# Side-chain swaps in a minibinder against a LigA subunit domain protein

The target is an extradiol ring-cleavage dioxygenase LigAB LigA subunit domain-containing protein from Chloroflexota.

Target sequence: MSHQALQAIIGMAIVDREFRQALLSSSEEAVAGFDLAPEEFQAVTAIKAETFEEFAGELHKWIVSTNGRGKRSPLVSPAKGLRYSFA

Starting minibinder sequence: KKKKKKEIIAKIIEALKSIFKKYGLDPDIFEFYAQIISDNIEKKADEEDEEELEEIAKAAIKVIAEIAKS

Folding the sequences together gives this model.
């Protein structure tokens, strides 16, 4: 599992109501204490969700889709799919 | 009183196991959430009352169910 900091964010938000609300309202500030790579930070702050369930679902999907340094899934990469695999 | 916190954590962990097994989700992700949830609930249990801990349990189950659906 490569995105440990993002998974820690989801796990903490599950059990910490104040952190959960902070993620929905000020994601940049809420995750400032986590060791996020630039692409991880961008993914977290780009999520637009009204509920934490939606937020966590989107972040988890992002983590799974990018698991393993971008080259982990040579089959089809739906995010940037054929462009990266093909070009 | 204090031991009730560990019972709540165990219930959450069992519910997560059932959800992950039902939807065939990655066991490494289950272990990750289970560890994080357990640690954070133990930290919160001294600062939160039982009502807060049960709300946390409900939220955890809802989040994992949403993740399992996606």
């Amino acid at each position: 599992m490569s995105h440990q900091a993002l998974q820690a964010i989801i796990g903490m938000a599950i059990v910490d109501r104040e952190f959960r609300q902070a993620l929905l309202s000020s994601s940049e500030e809420a995750v400032a204490g986590f060791d996020l790579a630039p692409e991880e930070f961008q993914a977290v702050t780009a999520i637009k969700a009204e509920t934490f369930e939606e937020f966590a679902g989107e972040l988890h999907k992002w983590i799974v889709s990018t698991n393993g340094r971008g080259k982990r899934s040579p089959l089809v990469s739906p995010a940037k799919g054929l462009r990266y695999s093909f070009a | 009183k204090k031991k009730k916190k560990k019972e709540i954590i165990a219930k959450i962990i069992e519910a997560l196991k059932s959800i992950f097994k039902k939807y065939g989700l990655d066991p490494d992700i289950f272990e990750f959430y289970a560890q994080i949830i357990s640690d954070n609930i133990e930290k919160k249990a001294d600062e939160e009352d039982e009502e807060e801990l049960e709300e946390i349990a409900k939220a955890a189950i809802k989040v994992i169910a949403e993740i399992a659906k996606s």

Every structure and binding outcome described here is computed, and none is measured.

## Phe32 to Tyr, Ile37 to Phe, Ile56 to Trp

The first design enlarges binder Phe32 and Ile37 in helix 2 and Ile56 in helix 3. Their original contacts are unknown, because the starting binder cannot be placed reliably on the target. The modelled interaction gets weaker. Placement stays uncertain, so contacts offer no explanation, and the starting sequence remains the current lead.

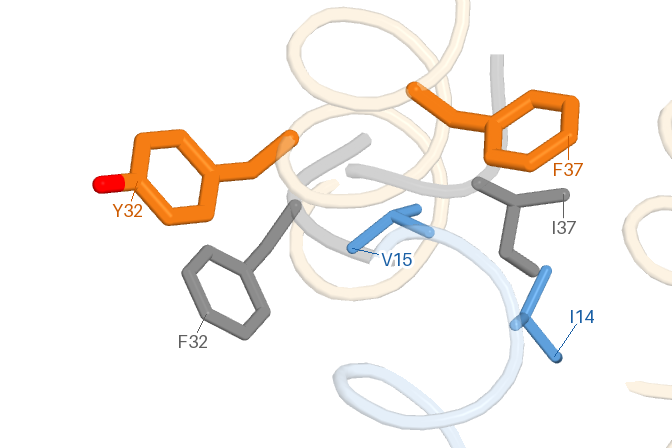
Phe32 to Tyr and Ile37 to Phe near target Ile14 and Val15, with the old binder overlaid on the new pose, old side chains gray, new ones orange and target residues blue. Only one of the repeated predictions is pictured each time, with dashes for its possible hydrogen bonds; the text follows the consensus of the predictions, so the two can differ.

## Glu52 to Gln, Val63 to Lys

Two swaps in binder helix 3, at sites with no known partners, remove a negative charge and add a positive one. The result is a predicted loss. Lysine may be a poor substitute for a small hydrophobic residue, but no dependable complex emerges to show this.

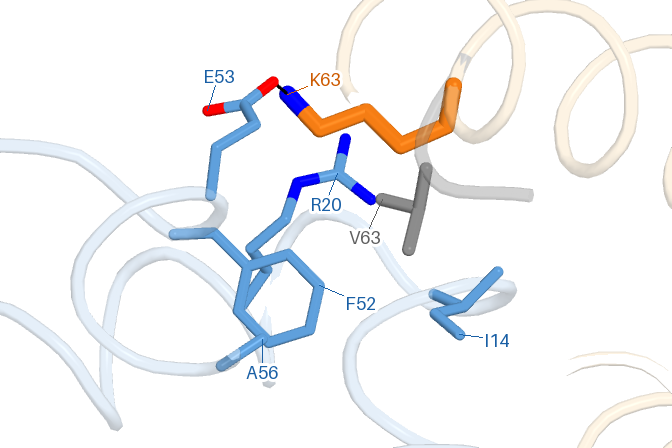
Val63 to Lys, with target Ile14, Arg20, Phe52, Glu53 and Ala56.

## Lys44 to Arg, Glu52 to Lys

This design keeps the charge at binder position 44, in helix 2, and reverses it at 52. Neither old residue has established contacts. The modelled interaction is essentially unchanged, the binder still lacks a clear site, and neither swap is kept.

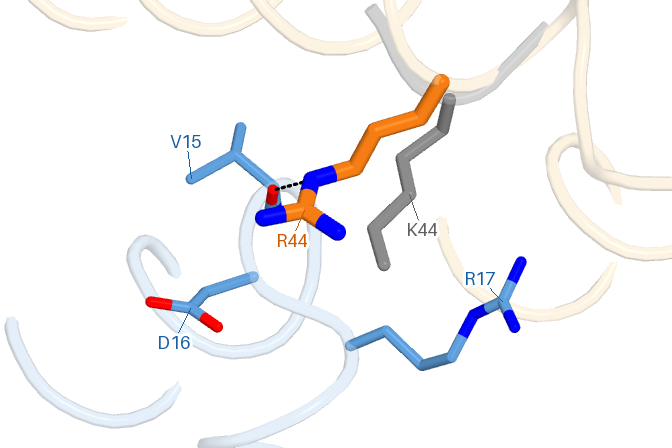
Lys44 to Arg near target Val15, Asp16 and Arg17, with the old binder overlaid on the new pose.

## Ala60 to Lys, Ile64 to Val

In binder helix 3, whose contacts are still undefined, alanine gives way to a long charged chain and isoleucine loses a carbon. A predicted loss follows. With the arrangement unresolved, it cannot be traced to either swap.

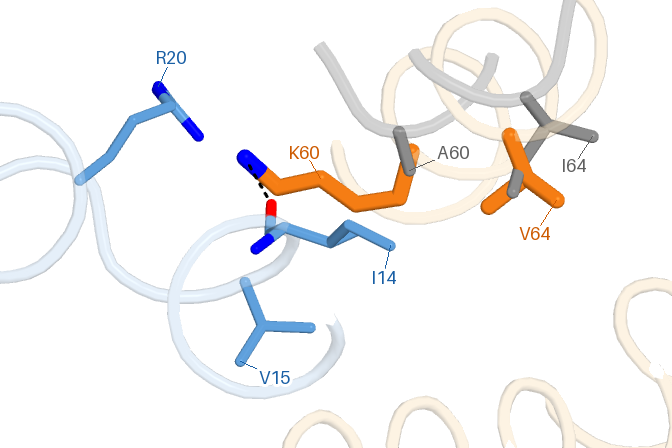
Ala60 to Lys and Ile64 to Val, with target Ile14, Val15 and Arg20.

## Ile56 to Thr, Glu66 to Val

Binder position 56 becomes more polar and position 66 hydrophobic, again with no original contacts to go by. The model shows no appreciable gain or loss. The docking remains doubtful, and the current lead stands.

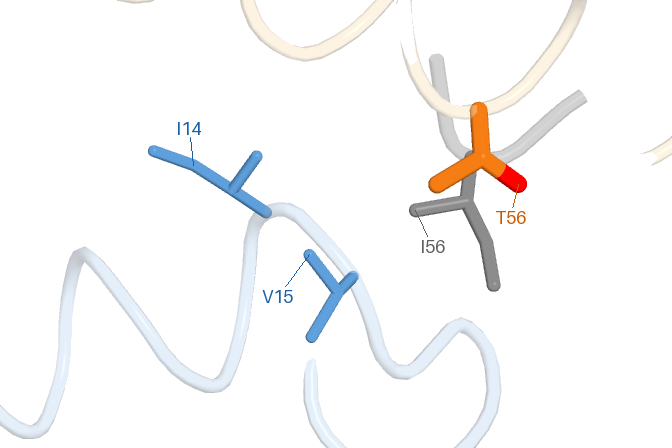
Ile56 to Thr, with target Ile14 and Val15.

## Asn40 to Arg, Glu66 to Met

Binder Asn40 in helix 2 takes on a long cationic side chain, while Glu66 takes a flexible nonpolar one. Neither has an assigned partner. The modelled interaction stays about level, with no trustworthy placement, and both swaps are dropped.

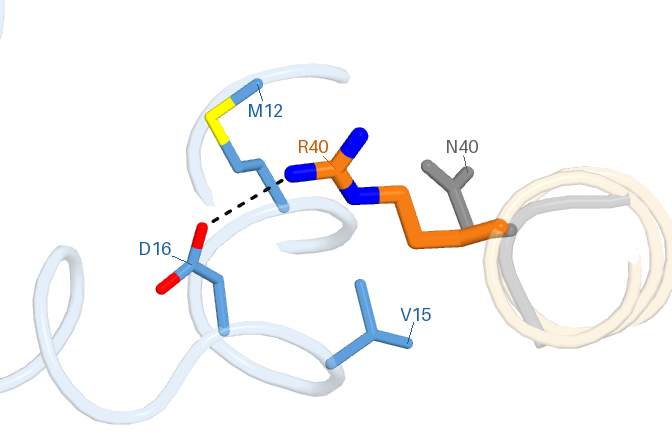
Asn40 to Arg near target Met12, Val15 and Asp16, with the old binder overlaid on the new pose.

## Tyr33 to Leu, Ala60 to Met, Ile64 to Glu

These swaps remove a ring from binder helix 2 and add bulk and charge to helix 3, at sites whose contacts remain unknown. The modelled interaction weakens. Any of the three could be responsible, and the model is too uncertain to say which.

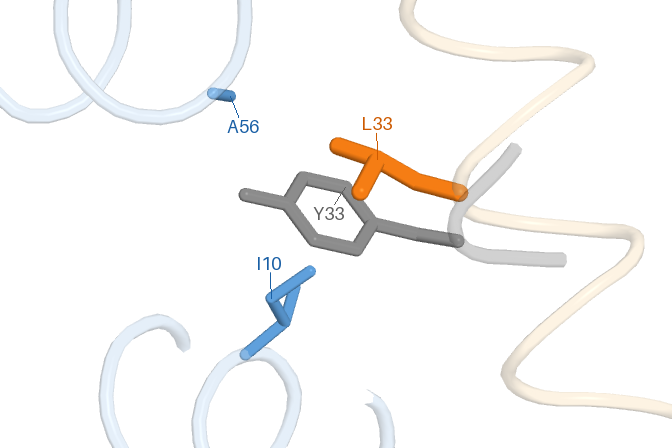
Tyr33 to Leu near target Ile10 and Ala56, with the old binder overlaid on the new pose.

## Asn40 to Val, Lys44 to Met

Two polar residues a turn apart in binder helix 2, neither with defined contacts, become hydrophobic. The predicted gain is large, and this design becomes the current lead.

The binder now settles into a definite site. Val40 rests against target Ile14 and Val15, whereas Met44 makes no consistent contact. Valine plausibly suits this nonpolar patch better than asparagine or arginine, whose polar groups are costly to bury. Methionine may also help indirectly, since the swaps are not tested apart.

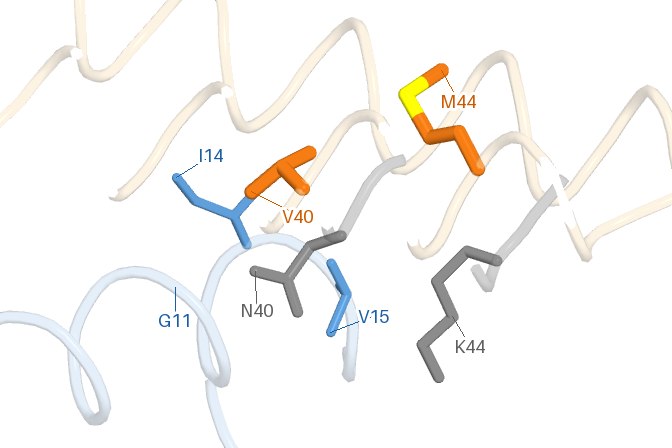
Asn40 to Val and Lys44 to Met near target Gly11, Ile14 and Val15, with the old binder overlaid on the new pose.

## Glu52 to Lys, Glu66 to Gln, Ser70 to Gln

In the current lead, binder Glu52 has no lasting contact, Glu66 lies against target Glu53, and the terminal Ser70 only grazes target His60. With all three replaced, the modelled interaction gets stronger, and the swaps are carried forward.

Binder Gln70 hydrogen-bonds to the backbone of target Gly57 and lies against that residue and His60. Gln66 keeps its contact with target Glu53, probably without the repulsion between two carboxylates, while Lys52 stays clear of the target. Longer reach and relieved repulsion could both contribute.

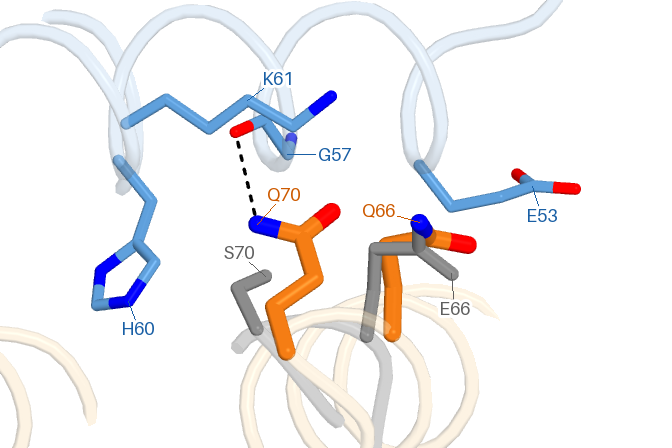
Ser70 to Gln and Glu66 to Gln, with target Glu53, Gly57, His60 and Lys61.

## Phe32 to His, Ala60 to Ile, Val63 to Phe

Binder Phe32 nestles among target His3, Leu6, Gln7, Ile10 and Ile63, and its backbone hydrogen-bonds to Gln7. Binder Ala60 touches target Ile14, and binder Val63 meets target Phe52, Glu53 and Ala56. Swapping all three brings a large predicted loss.

The binder can no longer be placed with confidence. Histidine may be too polar for its largely hydrophobic site, and the two bulkier residues may crowd helix 3 away from the target.

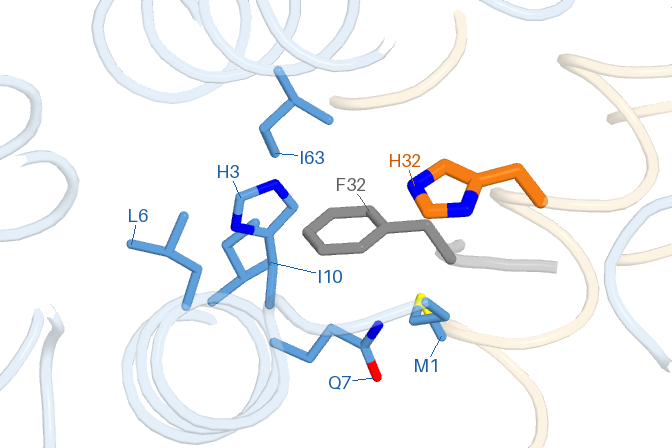
Phe32 to His, with target Met1, His3, Leu6, Gln7, Ile10 and Ile63.

## Ile56 to Ala, Val63 to Ile

One swap trims binder Ile56, which leans on target Val15. The other enlarges binder Val63, beside target Phe52, Glu53 and Ala56. The modelled interaction gets much weaker.

The binder's new Ala56 touches target Ile14 instead of Val15, and its Ile63 adds Ile14 to the existing partners. Lost coverage of Val15 or crowding at position 63 could be the cause. The extra contact is not enough to rescue the design.

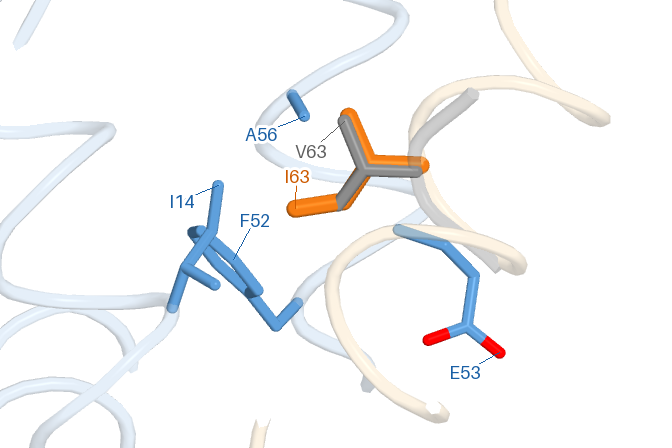
Val63 to Ile, with target Ile14, Phe52, Glu53 and Ala56.

## Asp28 to Gly, Phe32 to Trp

Binder Asp28, in the loop before helix 2, brushes target Met1 and Asn67, while Phe32 occupies the site around target Leu6 and Ile63. This pair of swaps yields a predicted gain and gives the new current lead.

Trp32 retains the contacts with target His3, Leu6, Gln7 and Ile63 and the backbone bond to Gln7. It gives up Ile10, but reaches Met1 and hydrogen-bonds to the backbone of target Ser2. Gly28 only skims Met1. Elsewhere, binder Ile29 leaves target Val64 and Asn67, and binder Gln35 eases off Gln7. The indole's broad face and hydrogen-bond donor probably suit this site, although glycine may also help by freeing the loop.

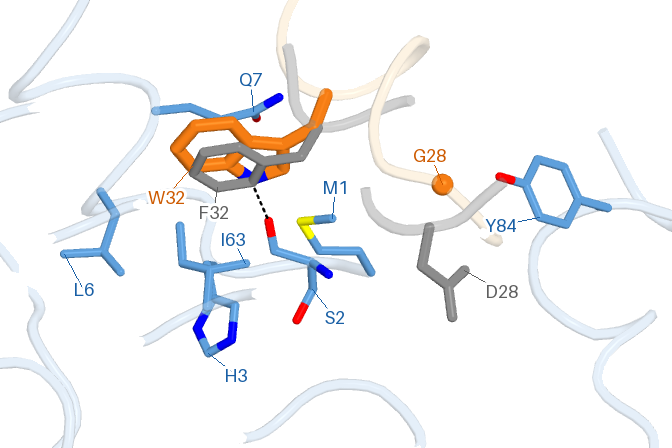
Phe32 to Trp and Asp28 to Gly, with target Met1, Ser2, His3, Leu6, Gln7, Ile63 and Tyr84.

## Trp32 to Asn, Ala59 to Gly

This design shrinks binder Trp32, which engages the target's N-terminal residues and Ile63, and binder Ala59, which touches target Ile14. Predicted binding falls sharply, and the complex loses its defined arrangement. Asparagine probably cannot replace the ring's surface, while glycine removes a methyl group and tends to destabilize helices.

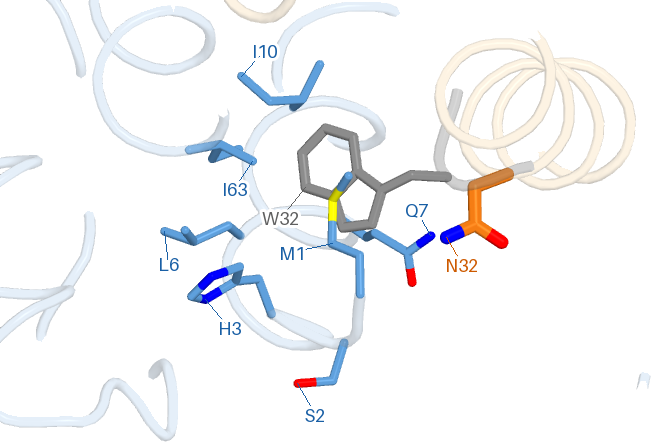
Trp32 to Asn, with the variant overlaid on the earlier design's pose beside target Met1, Ser2, His3, Leu6, Gln7, Ile10 and Ile63.

## Asp39 to Asn, Lys62 to Arg

Binder Asp39 in helix 2 has no persistent partner, and Lys62 in helix 3 lies against target Glu53. These conservative swaps weaken the modelled interaction. Asn39 remains out of contact, Arg62 still meets Glu53, and binder Gln35 moves against target Gln7. Nothing in these contacts accounts for the loss.

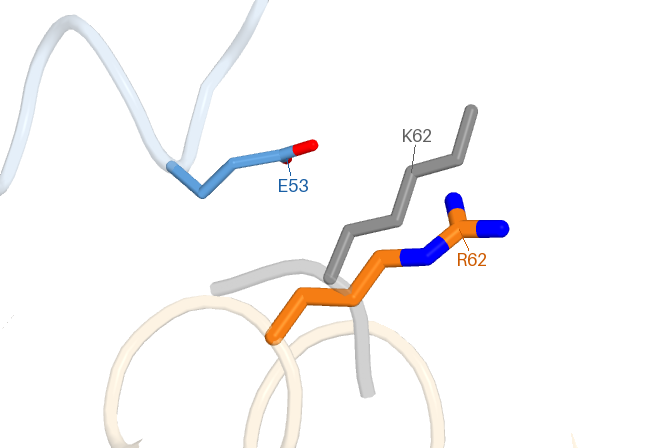
Lys62 to Arg, with target Glu53.

## Gln35 to Asp, Lys62 to Arg, Ile67 to Met

In the current lead, binder Gln35 grazes target Gln7, Lys62 adjoins target Glu53, and Ile67 rests on target His60. Replacing them produces a large predicted loss.

Asp35 and Met67 keep the same partners, and Arg62 forms a salt bridge with Glu53. Binder Trp32 gains a hydrogen bond to the backbone of target His3. Binder Gln70, however, gains contact with His60 while losing its bond to target Gly57. That lost bond may matter, as may aspartate's poor helix propensity, and the salt bridge does not compensate.

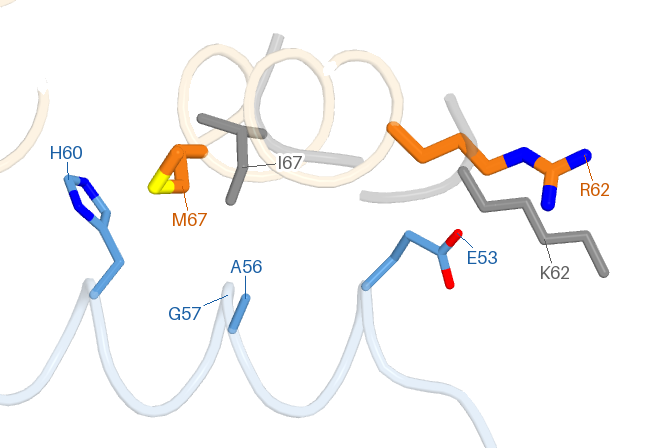
Ile67 to Met and Lys62 to Arg, with target Glu53, Ala56, Gly57 and His60.

## Lys43 to Pro, Glu48 to Leu

Binder Lys43 in helix 2 lies on target Val15, whereas Glu48 in the following loop has no regular contact. The modelled interaction becomes far weaker.

Neither new residue engages the target steadily, and the binder shifts. Its Ile29, Val40 and Ile41 pick up target His60, Gly11 and Val15, respectively. Meanwhile, binder Tyr23 loses its hydrogen bond and packing with His60, and Trp32 leaves target Met1. Proline, which lacks a backbone NH, may distort the helix.

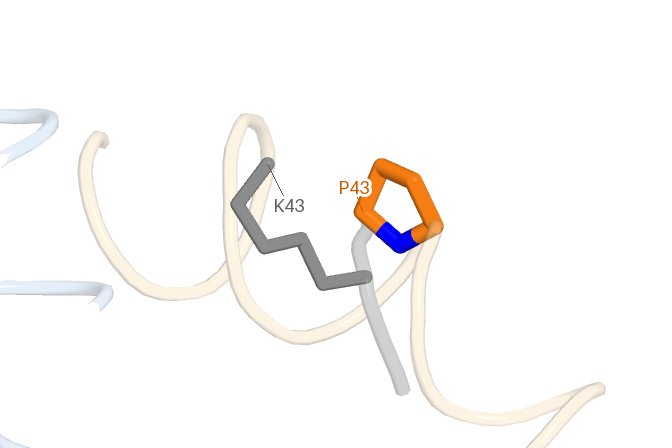
Lys43 to Pro, with the old binder overlaid on the new pose and no target residue near enough to draw.

## Ile19 to Leu, Gln35 to Asp

Binder Ile19 in helix 1 makes no sustained target contact, and Gln35 only brushes target Gln7. Here the predicted loss is large.

Neither Leu19 nor Asp35 holds a contact, the binder moves, and its Trp32 parts from target Met1. Both designs containing Asp35 fare much worse in the model, which suggests that it unsettles helix 2, but neither isolates it.

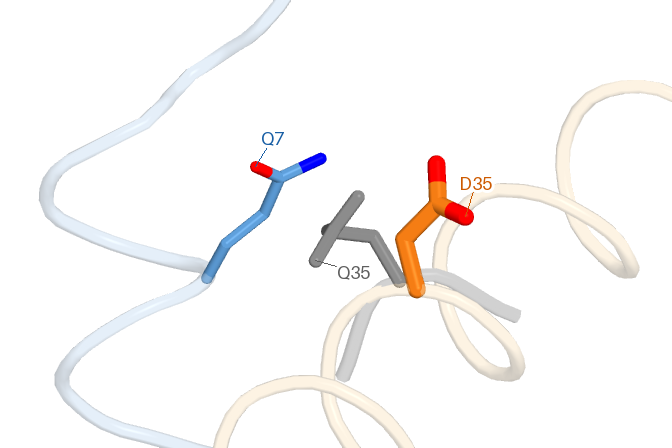
Gln35 to Asp, with target Gln7.

## The final design

The best design overall combines Asp28 to Gly, Phe32 to Trp, Asn40 to Val, Lys44 to Met, Glu52 to Lys, Glu66 to Gln and Ser70 to Gln. Its modelled interaction is far stronger than that of the start, and its interface is confidently predicted.

Final sequence: KKKKKKEIIAKIIEALKSIFKKYGLDPGIFEWYAQIISDVIEKMADEEDEEKLEEIAKAAIKVIAQIAKQ

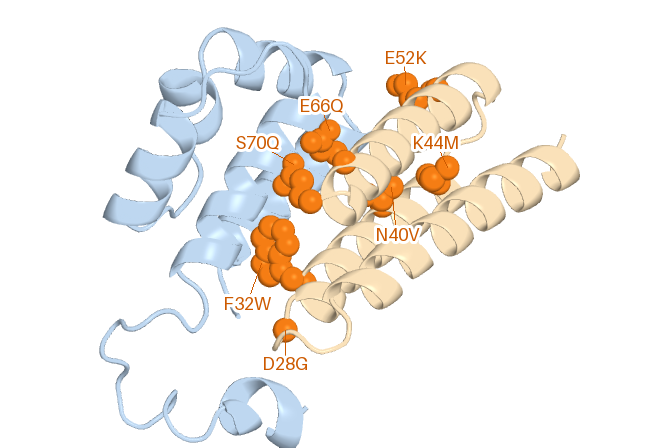
The final complex, with the target pale blue, the binder pale orange and side chains that differ from the start as orange spheres.

## What this target wants from a binder

The predictions favor nonpolar coverage of target Ile14 and Val15, supplied by binder Val40, Ile56, Ala59 and Ala60, with Lys43 alongside. They also favor tryptophan at binder position 32, set against the target's N-terminal residues and Ile63 and bonded to the Ser2 backbone. Binder Ile36 covers target Gln7 and Ile10 nearby, and compact Val63 fits against target Phe52, Glu53 and Ala56.

Polar contacts complete the modelled interface. Binder Tyr23 and Tyr33 hydrogen-bond to target His60, which also supports binder Ile67, and binder Glu55 pairs with target Arg20. Neutral glutamine is favored at binder position 66, beside target Glu53, and at 70, where it bonds to the target's Gly57 backbone and lies against Lys61.

On the binder, the predictions argue against smaller or more polar residues at 32, extra bulk at 60 or 63, trimming 56 or 59, arginine at 62, and Asp35 or Pro43 in helix 2. Because every swap comes with others, these preferences are inferences from combinations.